Mutating a minibinder against a DUF1667 domain-containing protein

A tryptophan, the only one in the target sequence, sits on a strand at the site considered here. Nearby are a run of threonines and a helix bearing lysine, arginine and small hydrophobic side chains. The target is a DUF1667 domain-containing protein, possibly just one domain of it, and the binder is a helical minibinder of 87 residues.

Target sequence: MSENENRTFICIQCPVGCTVLVERAGDAVRLSGNQCKRGEEYVMQELANPTRVLTTTIWIRHGTHPLLPVRSREEIRKELMKACVRELSRVHVEAPVKCGEVVHKNVGGTGIDVVATRSIERRNHEKIHPGD

Starting design: SRRELVERFKSLAEEFAELARGGSSMRELERVIDEMSRIVNALAEDDERGRKLKLQYDYHKQIFREHGDVDTFEAELEPIVSLLESD

Predicted complex (target, then binder):
Amino acid sequence: MSENENRTFICIQCPVGCTVLVERAGDAVRLSGNQCKRGEEYVMQELANPTRVLTTTIWIRHGTHPLLPVRSREEIRKELMKACVRELSRVHVEAPVKCGEVVHKNVGGTGIDVVATRSIERRNHEKIHPGD
Amino acid sequence: SRRELVERFKSLAEEFAELARGGSSMRELERVIDEMSRIVNALAEDDERGRKLKLQYDYHKQIFREHGDVDTFEAELEPIVSLLESD
């Protein structure tokens, strides 16, 4: 989306797949390109309450890498992204971790869990040092 | 100096947020990211906290480059700025 105040959505409410243009001028919002009320409702809901999958890192101890990539299991409201990221920045886990493992529950009070998106093995597992 | 680098990074993070809200082009966003990257690299040369922040910053820069997820990248700048200010 390279245009300043204009956004384009593809409506998924029916097989037609209308392309809906949203034009914003100050407080005014205009929709065009939608062919039905469902498309309008879909776009207005996306504008009013956008959600996204949270993708970030958390610290992992004793791993082959010190950062564990993670994602939220479900989409989270965009307005909560900063709070969720801040909460996760303080989380530490212990290697090993398997891809798909829940590493943090109920992020930001959303009821949504956070899972690892890759496996990280324990560093030098033949010579594991206490206190790492 | 480190203080000057931190203040410059904070200014760039604010600029990124403003450009993102304004729907600016990916080219403009990437310009700001490149400037932030130079500062992160300079901070990493001096201490362990800078090196840890560089790891976190570089990961999210890579994710932004791969997926174009402006919102997540903007959100990740906030903890980074907070850690720089507390140091």
């Amino acid at each position: 989306m390279s245009e300043n105040e204009n956004r384009t959505f593809i409506c998924i409410q029916c097989p037609v797949g209308c392309t809906v243009l949203v034009e914003r001028a100050g407080d005014a919002v205009r929709l065009s390109g939608n062919q039905c009320k469902r498309g309008e409702e879909y776009v207005m809901q996306e504008l009013a309450n956008p959600t996204r999958v949270l993708t970030t890192t958390i610290w992992i101890r004793h791993g082959t890498h010190p950062l564990l990539p993670v994602r939220s299991r479900e989409e989270i409201r965009k307005e909560l992204m900063k709070a969720c990221v801040r909460e996760l920045s303080r989380v530490h886990v212990e290697a090993p971790v398997k891809c798909g493992e829940v590493v943090h529950k109920n992020v930001g009070g959303t009821g949504i869990d956070v899972v690892a998106t890759r496996s990280i093995e324990r560093r030098n597992h033949e010579k594991i040092h206490p206190g790492d | 100096s480190r203080r000057e680098l931190v203040e410059r990074f904070k200014s760039l993070a604010e600029e990124f947020a403003e450009l993102a809200r304004g729907g600016s082009s990916m080219r403009e966003l990437e310009r700001v990211i490149d400037e932030m990257s130079r500062i992160v690299n300079a901070l990493a040369e001096d201490d362990e906290r800078g090196r840890k922040l560089k790891l976190q910053y570089d990961y999210h820069k890579q994710i932004f480059r791969e997926h174009g997820d402006v919102d997540t990248f903007e959100a990740e700048l906030e903890p980074i700025v907070s850690l720089l200010e507390s140091d």

Every structure and binding outcome here is computed, and none has been measured. Each variant carries one mutation and is compared with the working design, the best so far. At the outset, that is the starting design, which the model cannot place on the target with confidence.

H60V replaces a histidine in the binder's third helix with a small, branched valine. With no dependable pose, His60 has no known partners. Predicted affinity is lower, and the variant's placement is also uncertain.

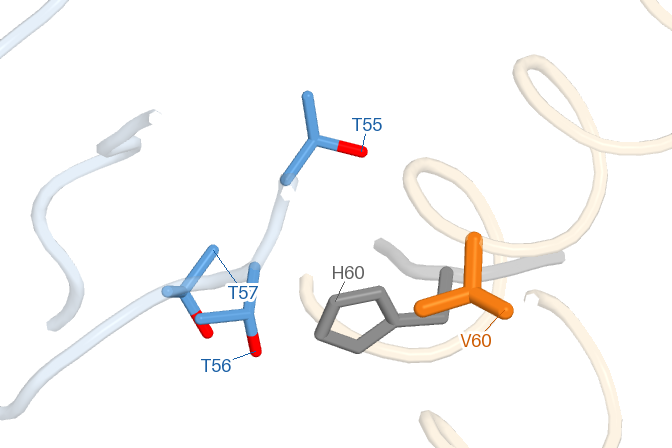
H60V beside target Thr55, Thr56 and Thr57, with the old side chain in gray, the new one in orange and target residues in blue. These views use one predicted model apiece and draw its polar contacts as dashes; a bond that most other predictions lack is treated as absent in the text.

D69I trades an aspartate in a binder loop, its contacts likewise unknown, for isoleucine. The mutation lowers predicted affinity. No reliable pose emerges to show why.

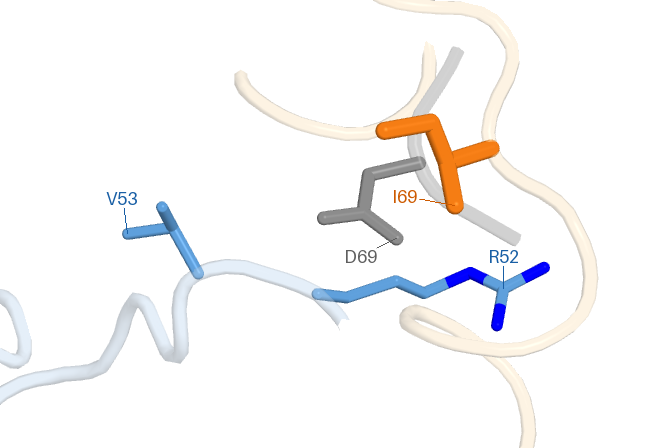
D69I with target Arg52 and Val53.

L55K puts a positive charge in place of the binder's Leu55, a third-helix residue with no established partner. Modelled affinity falls, and the binder is still not reliably docked.

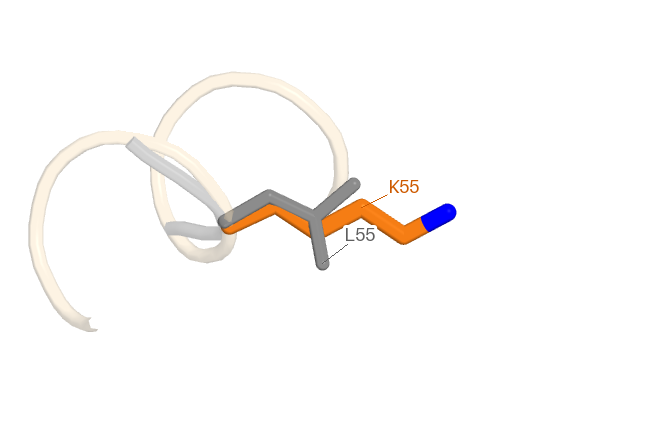
L55K, with the old binder overlaid on the new pose and no target residue near enough to draw.

D69N returns to the binder's loop aspartate, keeping its shape while removing its charge. This too gives lower predicted affinity and an uncertain pose. Since isoleucine and asparagine both lose, the carboxylate may matter.

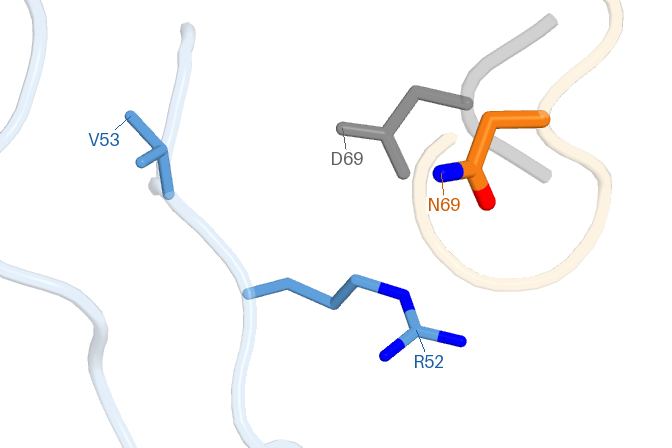
D69N with target Arg52 and Val53.

A75G strips the methyl group from Ala75, which lies in the binder's fourth helix and has no assigned contacts. Predicted affinity drops, with docking unresolved. Glycine tends to loosen helices, which could be the cause.

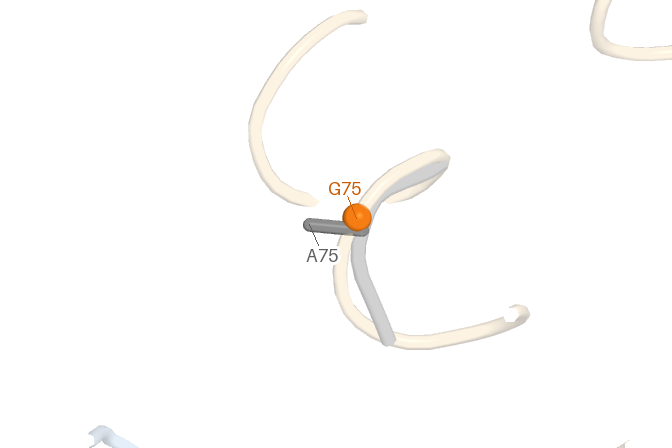
A75G, with the old binder overlaid on the new pose and no target residue in range.

L55F swaps the binder's Leu55 for a larger, aromatic side chain. Computed affinity is lower and the pose remains doubtful. Neither charge nor extra bulk helps here, so leucine may simply fit its surroundings better.

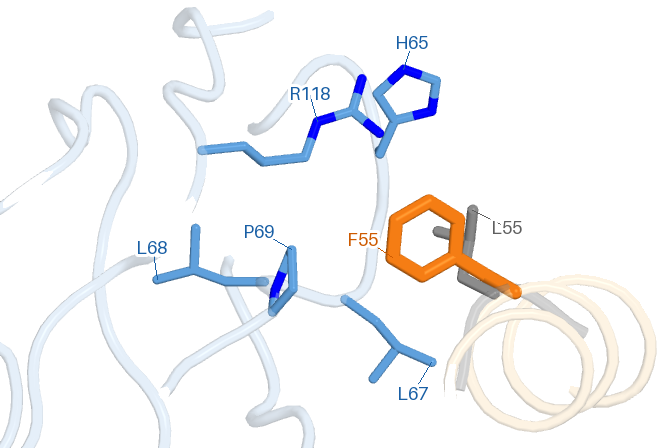
L55F, with the old binder overlaid on the new pose, near target His65, Leu67, Leu68, Pro69 and Arg118.

T72E gives the binder's fourth helix a longer, acidic side chain in place of a threonine whose partners are undetermined. The variant has lower predicted affinity and no trustworthy contacts to explain it.

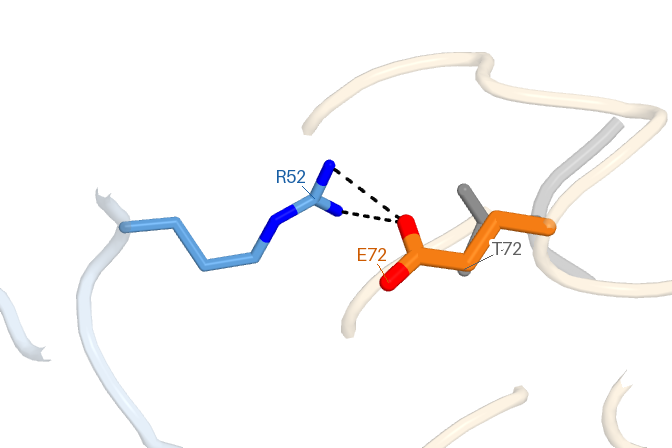
T72E and target Arg52, with the old binder overlaid on the new pose.

E78Q neutralizes a glutamate further along that helix, again without known contacts. Predicted affinity goes down. Losing the charge may be responsible, but the pose is too uncertain to say.

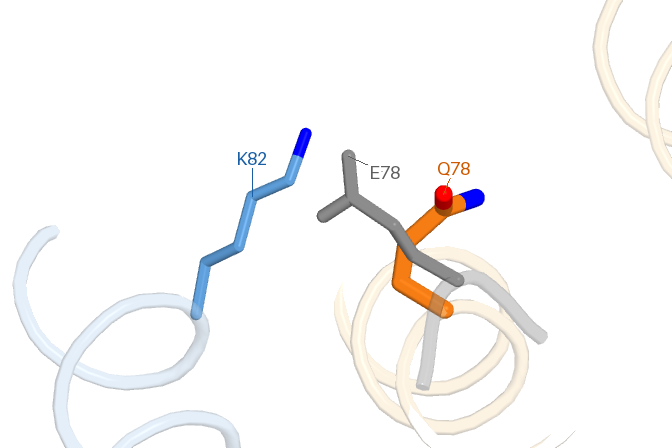
E78Q and target Lys82, with the old binder overlaid on the new pose.

G22A adds a methyl group to a glycine in the binder's first helix, which has no identified partner. Predicted affinity is essentially unchanged. The placement stays unclear, and the mutation is not kept.

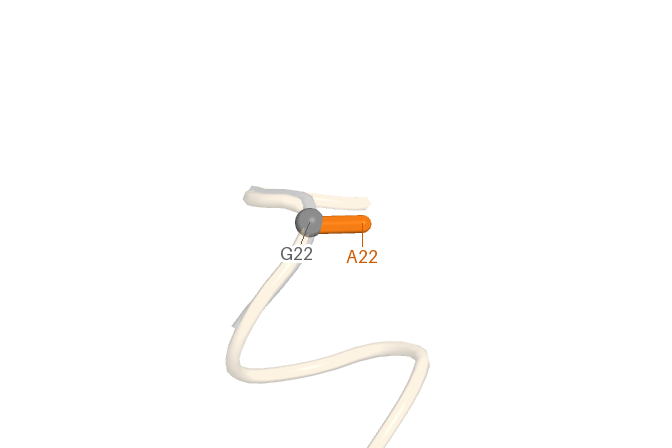
G22A, with the old binder overlaid on the new pose and no target residue close by.

S25N exchanges a serine in a binder loop, contacts unknown, for the larger asparagine. Expected affinity is lower, and no credible interface offers a reason.

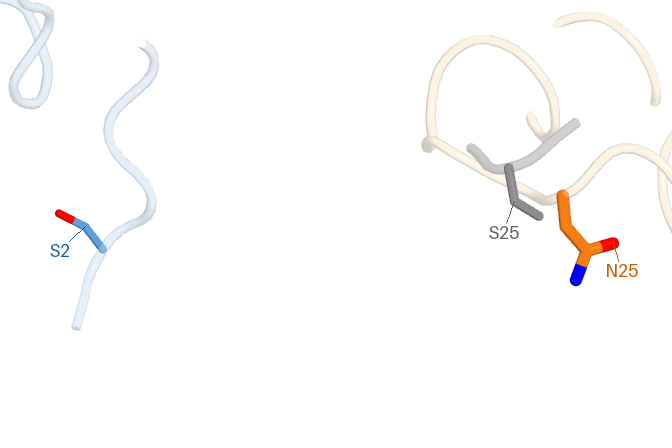
S25N with target Ser2.

Q56W places a bulky indole on the binder's third helix, where Gln56 has no established contacts. Predicted affinity declines, and the binder still lacks a settled position.

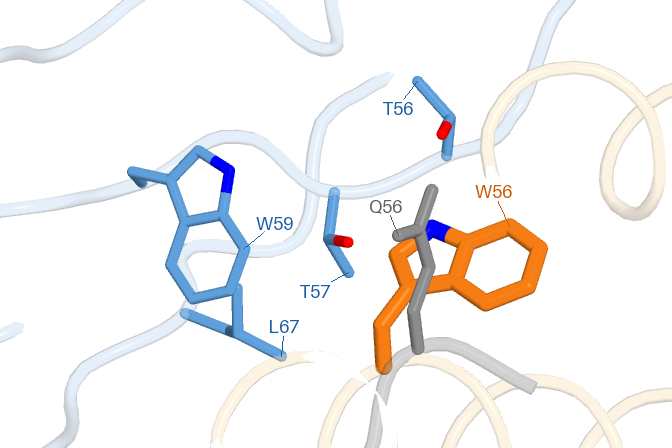
Q56W with target Thr56, Thr57, Trp59 and Leu67.

E74L turns a fourth-helix glutamate of the binder, also without assigned partners, into a hydrophobic leucine. The result is lower predicted affinity, with no dependable pose to interpret. The starting design is still the working design.

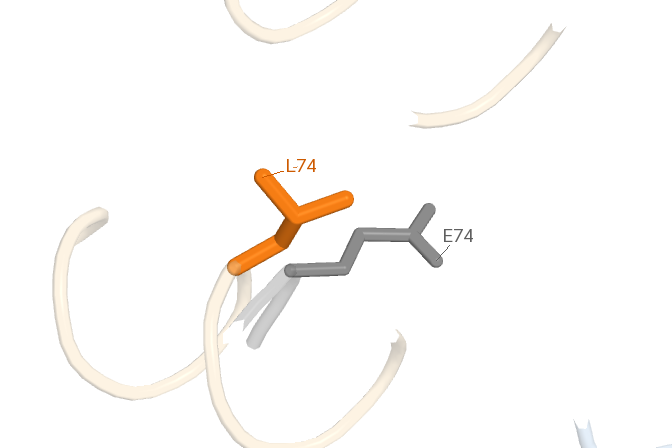
E74L, with the old binder overlaid on the new pose and no target residue near enough to show.

Q56K replaces the binder's Gln56, its partners still unknown, with a long, positively charged lysine. Predicted affinity is much higher, and this variant becomes the working design. A confident pose appears, in which Lys56 hydrogen bonds to the backbone of target Thr57 and lies against target Trp59 and Leu67. Lysine probably suits this spot because its slender hydrocarbon stem can rest on hydrophobic side chains while its amine reaches the strand backbone. Glutamine is shorter, and tryptophan has bulk without that flexible, charged tip.

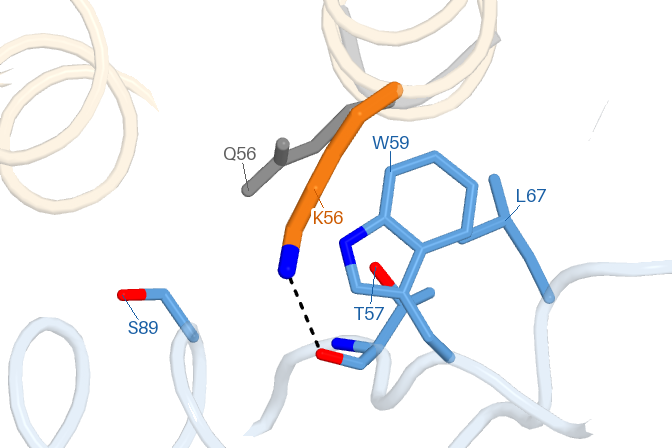
Q56K with target Thr57, Trp59, Leu67 and Ser89.

K52T shortens the binder's Lys52, which sits one helical turn from Lys56 and rests against target Trp59. Predicted affinity falls sharply. Thr52 still touches the tryptophan, but the binder shifts: its Tyr59 picks up target Pro69, its Glu76 meets target Val85, and its Leu83 reaches target Trp59. These additions do not compensate. A plausible reading is that the long lysine covers the indole in a way that holds the pose, and a short, branched threonine cannot.

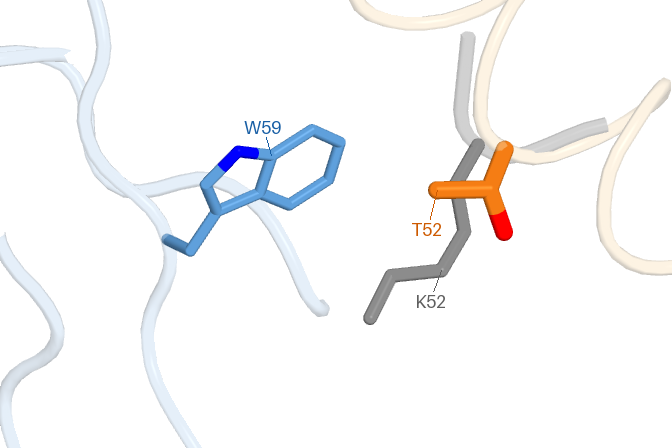
K52T and target Trp59, with the old binder overlaid on the new pose.

L53Q makes the next residue on the binder's third helix polar. Leu53 has no lasting contact with the target. Predicted affinity is higher, so the mutation joins Q56K in the working design. Gln53 forms no lasting contact either, which leaves the gain unexplained by the interface. An effect within the binder is possible.

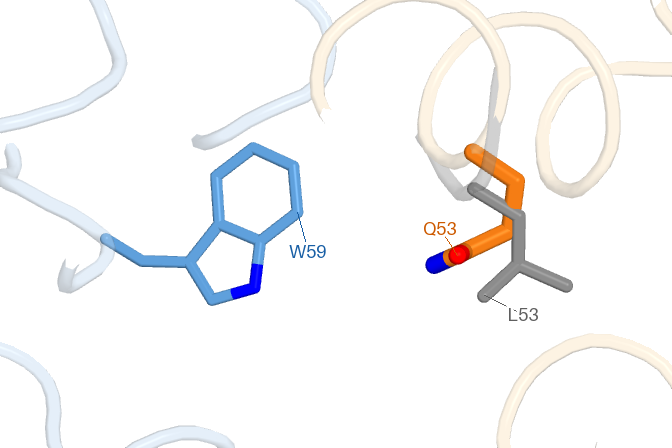
L53Q with target Trp59.

T72V substitutes a methyl for the hydroxyl of the binder's Thr72, which in the working design hydrogen bonds to target Arg52. The variant's predicted affinity is much lower. Val72 loses that bond and only grazes target Thr55. The binder's Tyr59 moves from target Leu67 to Pro69, and its Glu76 gains a contact with target Val85. Because valine and threonine are nearly the same shape, the hydroxyl is probably what counts. The earlier loss with glutamate, though seen without a reliable pose, hints that the polar group must also be compact.

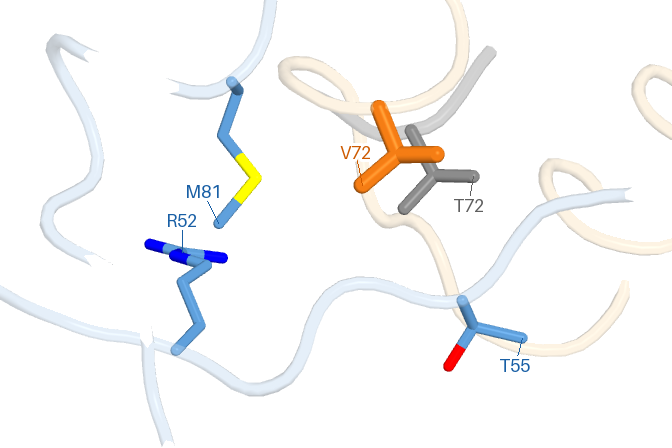
T72V with target Arg52, Thr55 and Met81.

Q53M puts methionine in place of the binder's Gln53, which has no persistent partner on the target. Predicted affinity stays about level, and glutamine is retained. Met53 also stays out of regular contact. Since a hydrophobic residue does about as well, polarity alone is unlikely to explain the gain over leucine.

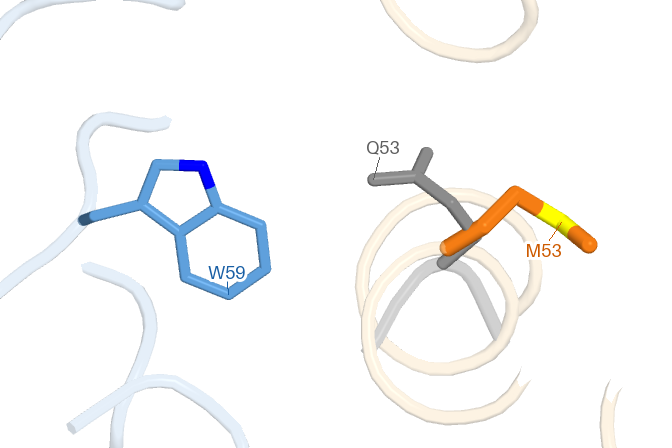
Q53M with target Trp59.

P79N changes a proline within the binder's fourth helix, where it rests against Val85 and Ser89 of the target's helix. Predicted affinity rises, and the mutation is carried forward. Asn79 keeps the Val85 contact, adds one with target Arg86 and hydrogen bonds to Ser89. Nearby, the binder's Asp71 gains a salt bridge to target Arg52 and packs against target Met81. The binder's Glu78 gives up its salt bridge to target Arg86 and settles against target Lys82. The new hydrogen bond may account for the gain, though replacing proline also restores a backbone amide hydrogen and may let the helix seat differently.

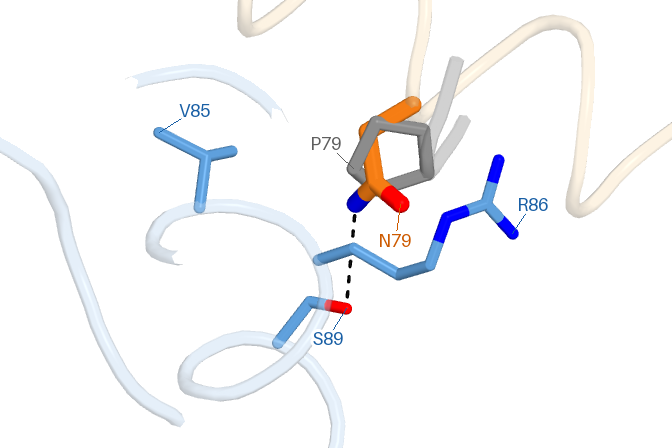
P79N with target Val85, Arg86 and Ser89.

The best design overall combines Q56K, L53Q and P79N. Its predicted affinity is much higher than that of the starting design, and its modelled interface is confident.

Final design: SRRELVERFKSLAEEFAELARGGSSMRELERVIDEMSRIVNALAEDDERGRKQKLKYDYHKQIFREHGDVDTFEAELENIVSLLESD

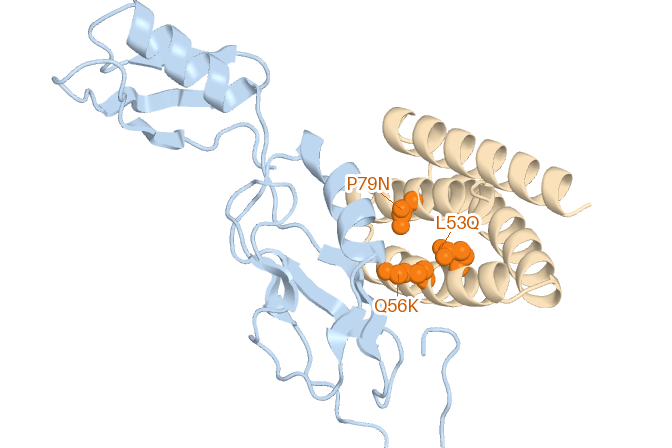
The whole final complex, with the target in pale blue, the binder in pale orange and the side chains that differ from the start as orange spheres.

Against this target, the predictions favor a binder that covers the strand around Trp59 with one helix and meets the basic target helix with another. On the strand side, they favor long, flexible lysines at binder positions 52 and 56. Both lie against target Trp59, and Lys56 also touches Leu67 and hydrogen bonds to Thr57. The binder's Leu55 adds to the cover on the tryptophan, its Tyr59 packs against target Thr57 and Leu67, and its His60 and Glu76 hydrogen bond to target Thr57 and Thr56, respectively.

Around the target's positive charges, the predictions favor acidic and small polar side chains. Target Arg52 takes a hydrogen bond from the binder's Thr72 and salt bridges from its Asp69 and Asp71, the latter also pairing with target Lys78. The binder's Glu74 and Glu78 pair with target Lys82, and its small Ala75 fits against Lys82 and Val85. Asparagine is preferred to proline at binder position 79, where it bonds to target Ser89, and the binder's Ser82 bonds to target Arg86. Binder position 53 makes no steady contact and accepts glutamine or methionine.

The clearest things to avoid are shortening the binder's Lys52 and removing the hydroxyl of its Thr72, since both cost a great deal of predicted affinity even as new contacts form elsewhere. The predictions also disfavor tryptophan at binder position 56, the substitutions tried at 55, 60 and 75, and loss of the acids at 69, 74 and 78. Those results agree with the final interface, but they come from designs without a reliable pose and are weaker guides.